Editing a minibinder against a Dechloromonas hemerythrin

The starting design was a 63-residue minibinder of two helices, and modelling found no reliable position for it on its target, a hemerythrin family protein from Dechloromonas agitata.

Target sequence: MRITWGPDLQLGHRVIDGQHEELINLLNELDGAVAGDGALLADVLRRLDAYVLFHFSTEESLMRSLHQPEWLAAHRDEHRHFIAQMAAVREQARSCPAETVARLAEYLTQWLREHILVSDRRLVLALNQHAAADRLASTR

Starting design: SRRERAERLRRERIDLAERAGARLERFLTRDGGSDDERREFRDTVREAAERIAEYVDLAMALA

Predicted starting complex, target first:
């Protein structure tokens, strides 16, 4: 399940889009690693896990400027849910056959794609509107 | 031990995040980002790195 990075995935926020592109690259590496040896798979999962934490923390930090605590809490709950699923996948990967790991990788890919296209789209729209308002308020 | 594994996982995740942040900062600089935009990003990366420990602890508790 390869995902092609392109304009249809770009939301219009340079930091978020840059991180989303790197996540897509990592998901494509994961897809390629499922049929490979276990060391390659473990390395890709490790790097994906770290980048996801970086990305989620970045989003939560950016959301603080929007002053919408209920939205931040809900978005953080989505992030915590994914982290829990990642931990479960990593635990099962230690003892399960490659085909089981492939199904779990596909699930993670679908979840992350939906998060990018739906939850992060709303977030980027709000961040860009907030930044535009701040520029107008701070100009002459 | 479990504690040693958690500490190793923490350091590994922070190191990877810092390298990823550096790559993204270079991208923002090359693509003509403003000084304010770059400063906000650096502050965001610092906060994210400080928060990674919380997510590592969550992952270890669920595993």

Every structure and every effect on binding described here was computed, not measured in an experiment.

The first design made the edit R51Y in helix 2. The bottom line was improved predicted binding, and it became the best design so far. The binder now took a definite position, with its tyrosine lying against target L53, F56, S57 and E60 and hydrogen bonding to E60. Tyrosine probably suited this mixed patch by offering a ring to the hydrophobic residues and a hydroxyl to the carboxylate.

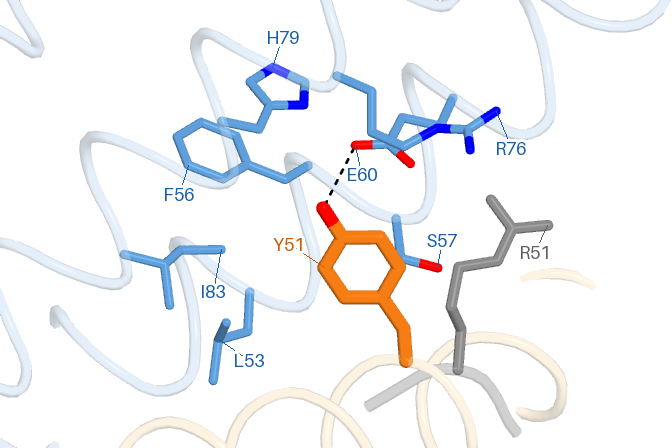
R51Y, with the old side chain in gray, the new one in orange and target residues including L53, F56, S57 and E60 in blue. In every panel, a dashed line is a polar contact in that particular model; the text counts only contacts that most of the models share.

The next design combined G21S in helix 1 with D35E, F41Y and Y51R in helix 2. Per the model, these probably lowered affinity, and the binder's placement became uncertain again. Binder F41 had rested on target V15 and F54, while G21 and D35 had made little or no contact. Undoing the helpful tyrosine at position 51 was the likeliest cause, though it was not isolated here.

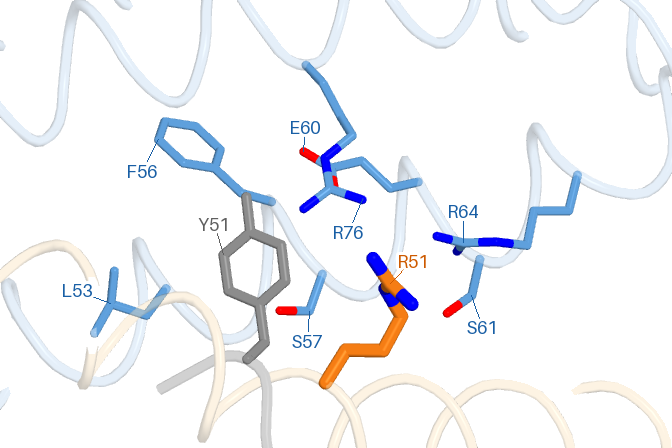
Y51R beside target L53, F56, S57 and E60.

With A20Y alone, in helix 1, predicted binding came out far weaker than for the best design so far. The alanine had sat against the target's Y51, and the tyrosine version could not be placed reliably. That contact alone did not explain the loss.

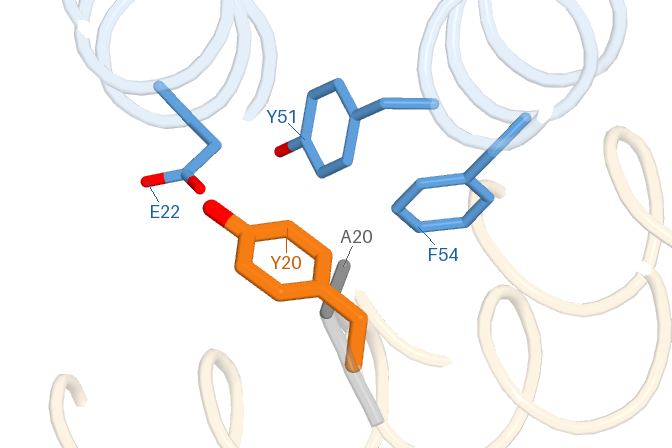
A20Y overlaid on the earlier pose, near target E22, Y51 and F54.

Another design carried L24F, D31E, E37D and A63E, which left the best design so far as much the better predicted binder. No dependable complex emerged. Binder L24 had touched target G18 and Q19, and binder E37 had formed a salt bridge with target R14, which a shorter aspartate might not reach. The other two positions had been marginal.

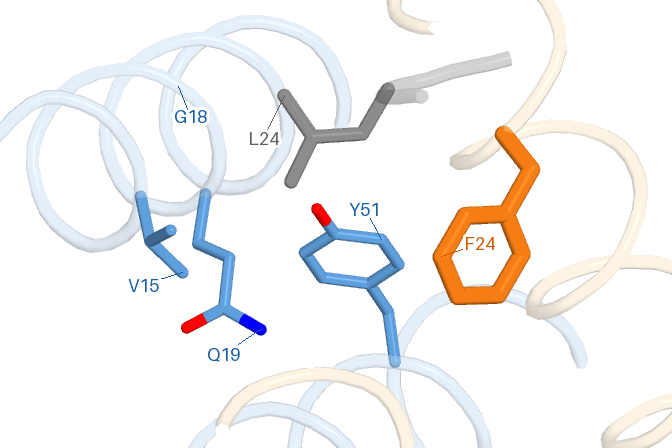
L24F overlaid on the earlier pose, near target V15, G18 and Q19.

R13L and A20Y in helix 1 then came with E47R and L58R in helix 2. The result was greatly improved predicted binding, and all four were carried forward. Binder R13 had paired with target D49 but also lain near the like charge of target R90. Leucine shed both interactions while staying against target R46 and A50. Binder Y20 spread over target A50, Y51 and F54 and hydrogen bonded to the backbone of target R47.

In helix 2, E47R gave up a hydrogen bond to target S61 and met the positively charged target R64, while L58R kept contact with target A84 but lost I83. The helix 1 changes looked more favorable chemically, but no single edit could be credited. Since A20Y had scored poorly alone, its effect apparently depended on the accompanying edits.

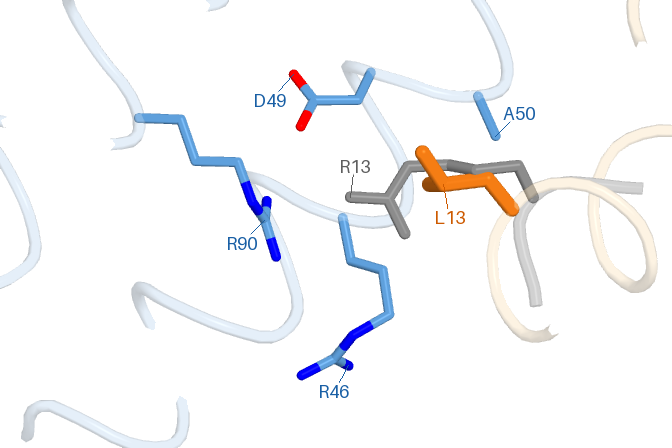
R13L among target R46, D49, A50 and R90.

Y55D followed, in helix 2, and according to the model it probably cut affinity sharply. The tyrosine had hydrogen bonded to target D49 and nestled among L53, I83, M86, A87 and R90. With aspartate the binder had no clear position, plausibly because this uncovered a largely hydrophobic patch and put negative charge near target D49.

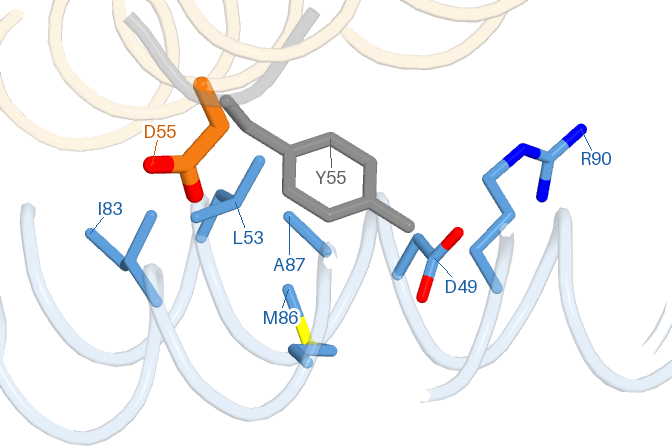
Y55D overlaid on the earlier pose, near target D49, L53, I83 and M86.

With L28D, late in helix 1, computed binding came out far weaker. The leucine had only grazed target R14 and V15, so its contacts did not explain why the placement became unreliable. Aspartate favors helices poorly and may have disturbed the binder's own fold.

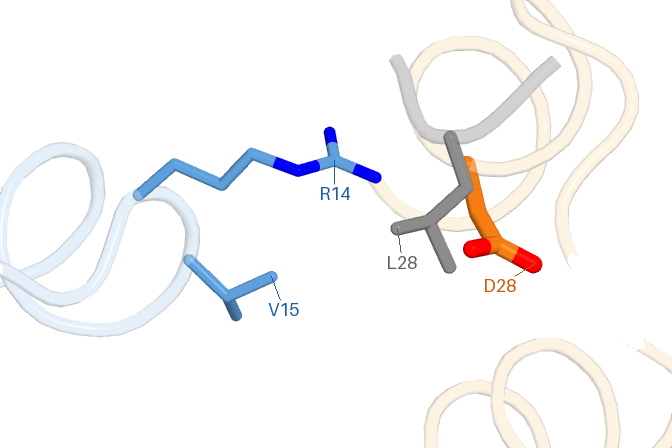
L28D overlaid on the earlier pose, near target R14 and V15.

R58P with A59L, near the end of helix 2, left the best design so far ahead by a wide predicted margin. Binder R58 had leaned on target A84, and binder A59 on target A87 and E91. The variant found no settled position, perhaps because proline distorted the helix or leucine crowded the interface.

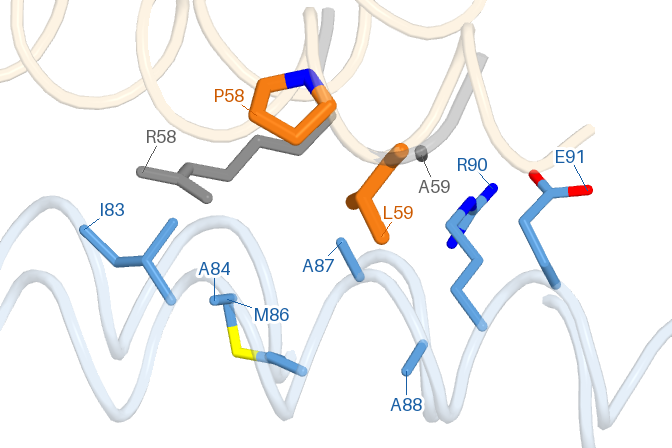
R58P and A59L overlaid on the earlier pose, near target A84, A87 and E91.

For G33E, in the loop between the helices, the verdict was much poorer predicted binding, with no trustworthy complex. The glycine had merely brushed target R14. It may have mattered more to the turn, since glycine allows backbone angles that glutamate resists.

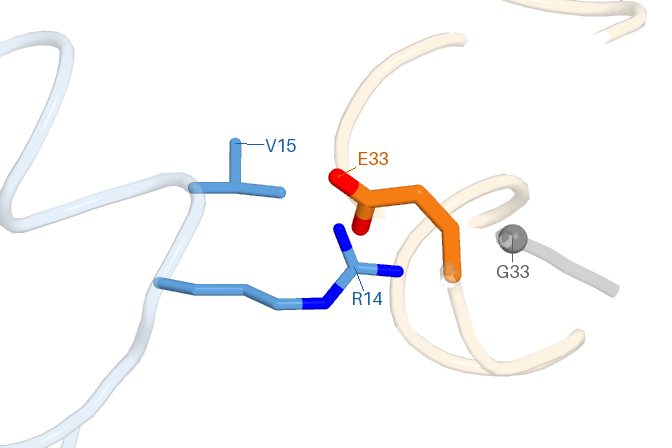
G33E overlaid on the earlier pose, near target R14 and V15.

The next design paired L13M with Y51N. The model suggested a large drop in affinity and could not place the binder. Binder L13 had touched target R46 and A50, and binder Y51 had covered target L53 and I83 while hydrogen bonding to E60. Asparagine was probably too short and polar for that role, although methionine could have contributed.

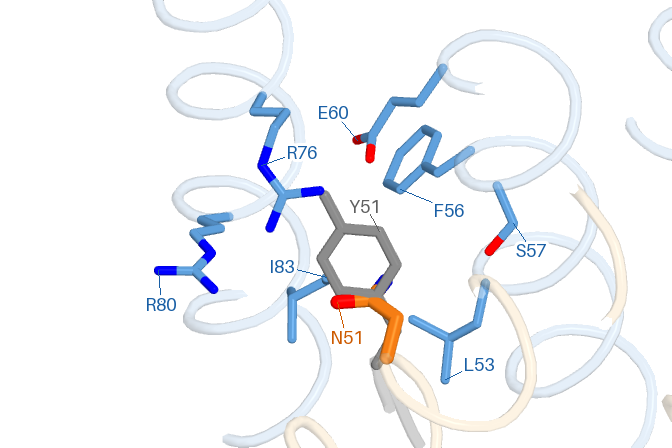
Y51N overlaid on the earlier pose, near target L53, E60 and I83.

With R47K in helix 2, predicted binding came out about equal to the best design so far, and the edit was not kept. Lysine, like arginine, lay against target R64, preserving the meeting of like charges. Elsewhere binder T44 lost its hydrogen bond to target S61, and binder L62 gained contact with target A87.

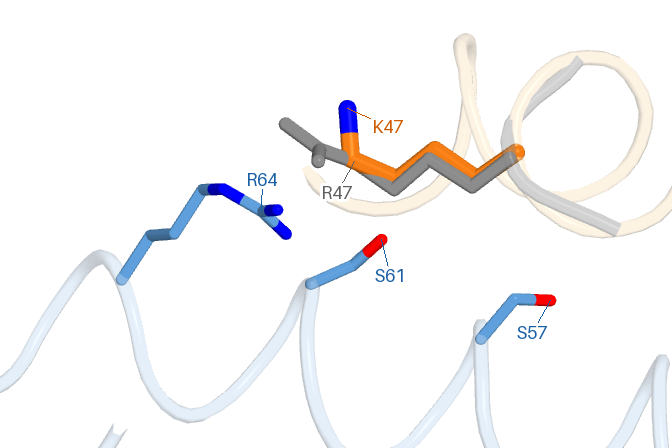
R47K beside target S57, S61 and R64.

A63K, at the binder's C terminus, roughly matched the best design so far in predicted binding and was not adopted. The alanine had only skimmed target E91 and R94, and lysine made no lasting contact, suggesting that this position contributed little.

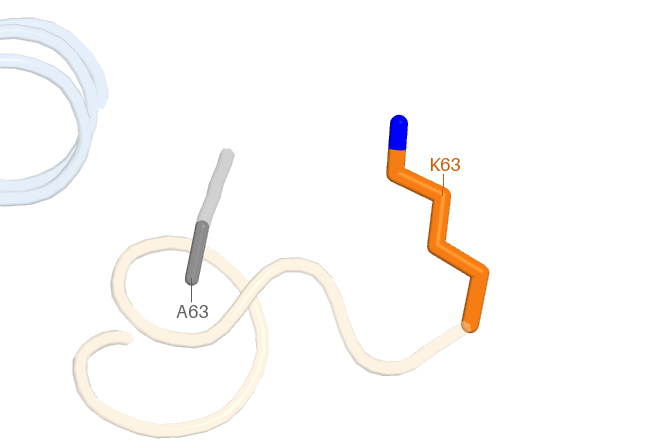
A63K with the old binder overlaid on the new pose and no target residue close enough to draw.

L16K, L24A, D43Q and T44S came together, and the upshot was much poorer predicted binding with an uncertain placement. Binder L16 had lain on target R46, R47 and A50, binder L24 on target V15 and F54, and binder T44 on target F54, S57 and T58. Binder D43 had no regular partner. Adding positive charge beside arginines and shrinking the side chains around target F54 were both plausible causes.

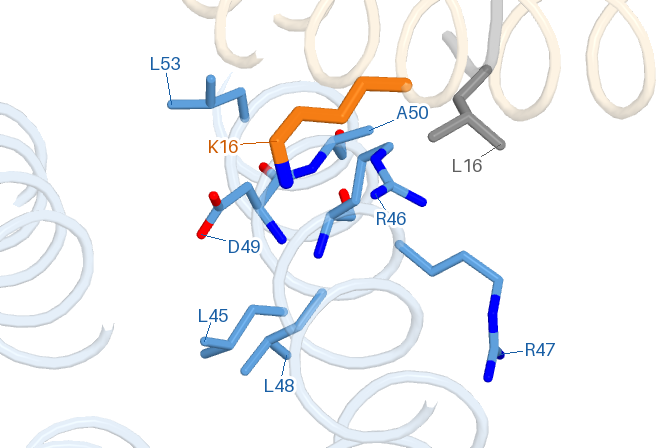
L16K overlaid on the earlier pose, near target R46, R47 and A50.

Another design combined L24A, F27K, I52E and E54D. Per the model, affinity probably fell steeply, and no clear binding position remained. Besides trimming binder L24, the edits put lysine where phenylalanine had met target R14, placed a charge where isoleucine had met target L53, and shortened the salt bridge partner of target R80. Any of these could have hurt.

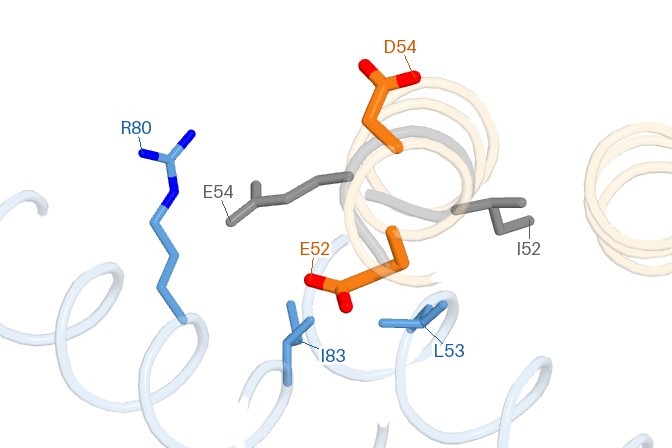
I52E and E54D overlaid on the earlier pose, near target L53, R80 and I83.

With R5Y and A48I, predicted binding came out far weaker, although the binder still had a defined position. Binder R5 had been near target R94, whereas the tyrosine made no stable contact. Binder I48 pressed on target F54 and S57, but the alanine's backbone hydrogen bond to S57 disappeared, as did the contact of binder I52 with target L53. The branched side chain may have propped helix 2 away.

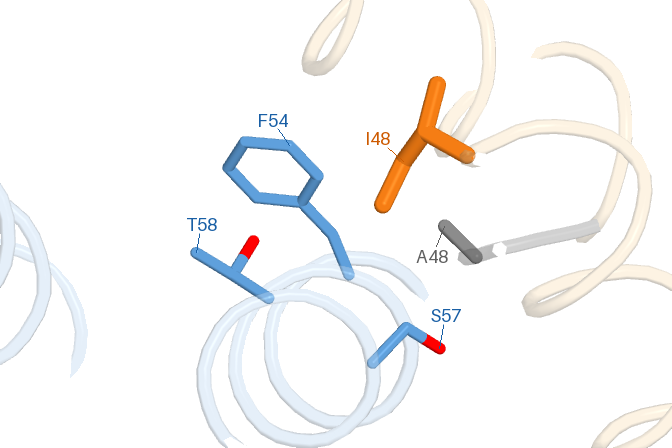
A48I with the old binder overlaid on the new pose, near target F54, S57 and T58.

F41W with Y55F, both in helix 2, left the best design so far as much the stronger predicted binder. Tryptophan kept the same target neighbors, V15, T58 and L62. Binder F55 retained most of the tyrosine's packing but lost the hydrogen bond to target D49 and contact with R90, and binder T44 lost its bond to target S61. The missing hydroxyl was a reasonable suspect, but so was tryptophan's bulk.

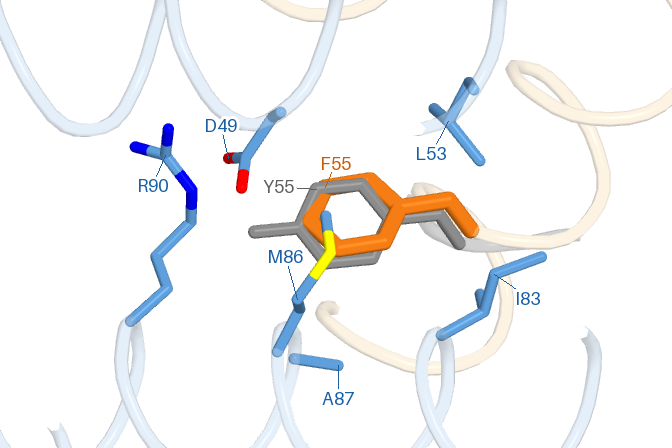
Y55F among target D49, L53, I83 and R90.

Next came A6F in helix 1 and E40I in helix 2. The bottom line was improved predicted binding, and both were carried forward. Binder F6 reached target E91, where alanine had made no consistent contact. E40I traded a backbone hydrogen bond to target R64 for packing against target S61 as well as L62. Binder R5 also gained a salt bridge with target E91, while binder D31 lost one with target R14. The added packing may have helped at either site.

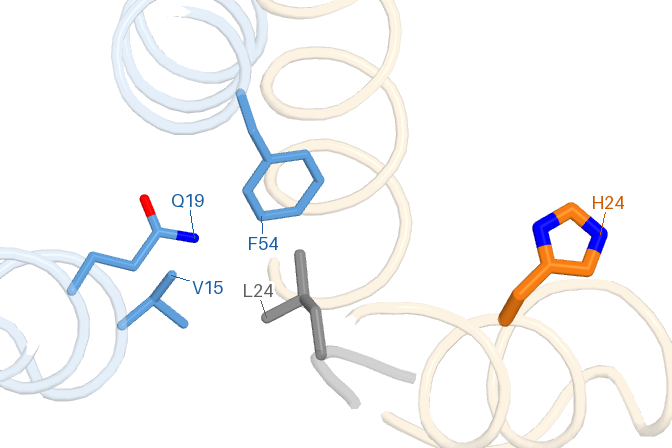
L24H overlaid on the earlier pose, near target V15, Q19 and F54.

A separate design, made just before A6F and E40I and compared with the same parent, paired L24H in helix 1 with G32E in the loop. Per the model, these probably lowered affinity greatly, leaving no reliable placement, and neither was kept. Histidine may have been too polar to replace leucine against target V15 and F54, while the glycine, which had no steady target partner, may have been needed for the turn.

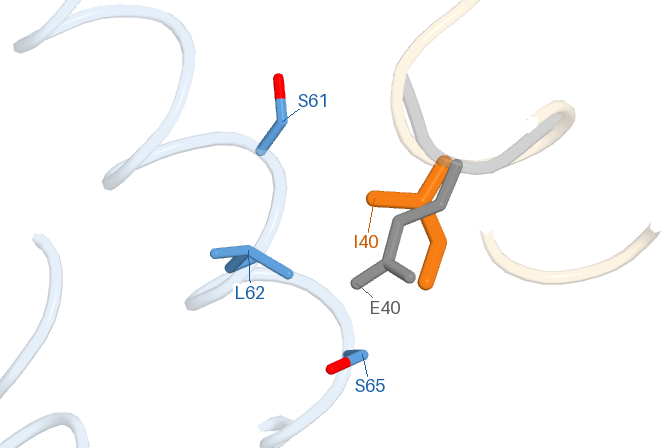
E40I beside target S61, L62 and S65.

With F6Y, L16R, E37D and A59V, made from the design carrying F6 and I40, predicted binding came out about equal, so none was kept. Binder R16 gained a salt bridge with target D43 but sat near the like charges of target R46 and R47. Binder V59 extended its contacts from target E91 to A87 and R90. Meanwhile E37D lost the salt bridge with target R14, and binder Y6 hardly reached target E91. Gains and losses seemed to cancel.

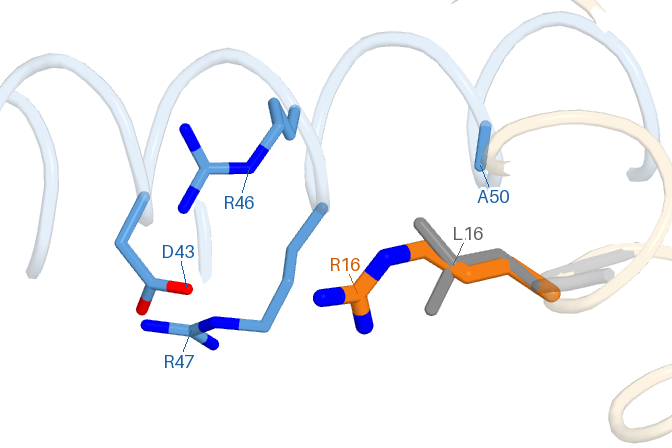
L16R among target D43, R46, R47 and A50.

The best design overall carried A6F, R13L, A20Y, E40I, E47R, R51Y and L58R. It had a confidently modelled interface and was predicted to bind far better than the start.

Final design: SRRERFERLRRELIDLAERYGARLERFLTRDGGSDDERRIFRDTVRRAAEYIAEYVDRAMALA

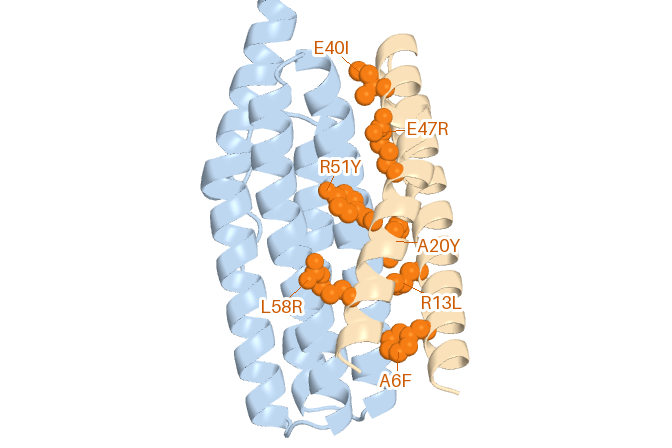
The final complex, with the target in pale blue, the binder in pale orange and side chains that differ from the start as orange spheres.

The predictions favored tyrosines at binder positions 51 and 55, covering the hydrophobic surface around target L53 and I83 while hydrogen bonding to E60 and D49. Around target F54 they favored binder L24, T44 and a small A48, with Y20 accepted in the company of L13, R47 and R58. Hydrophobic side chains at binder positions 6, 13, 40 and 41 extended the interface, and binder R5, E12, R23, E37 and E54 edged it with salt bridges. The predictions disfavored designs that put short polar residues at binder positions 51 or 55, replaced leucine at 24 or 28, placed proline in helix 2 or swapped the loop glycines for glutamate, though several of these edits were tried only in combination.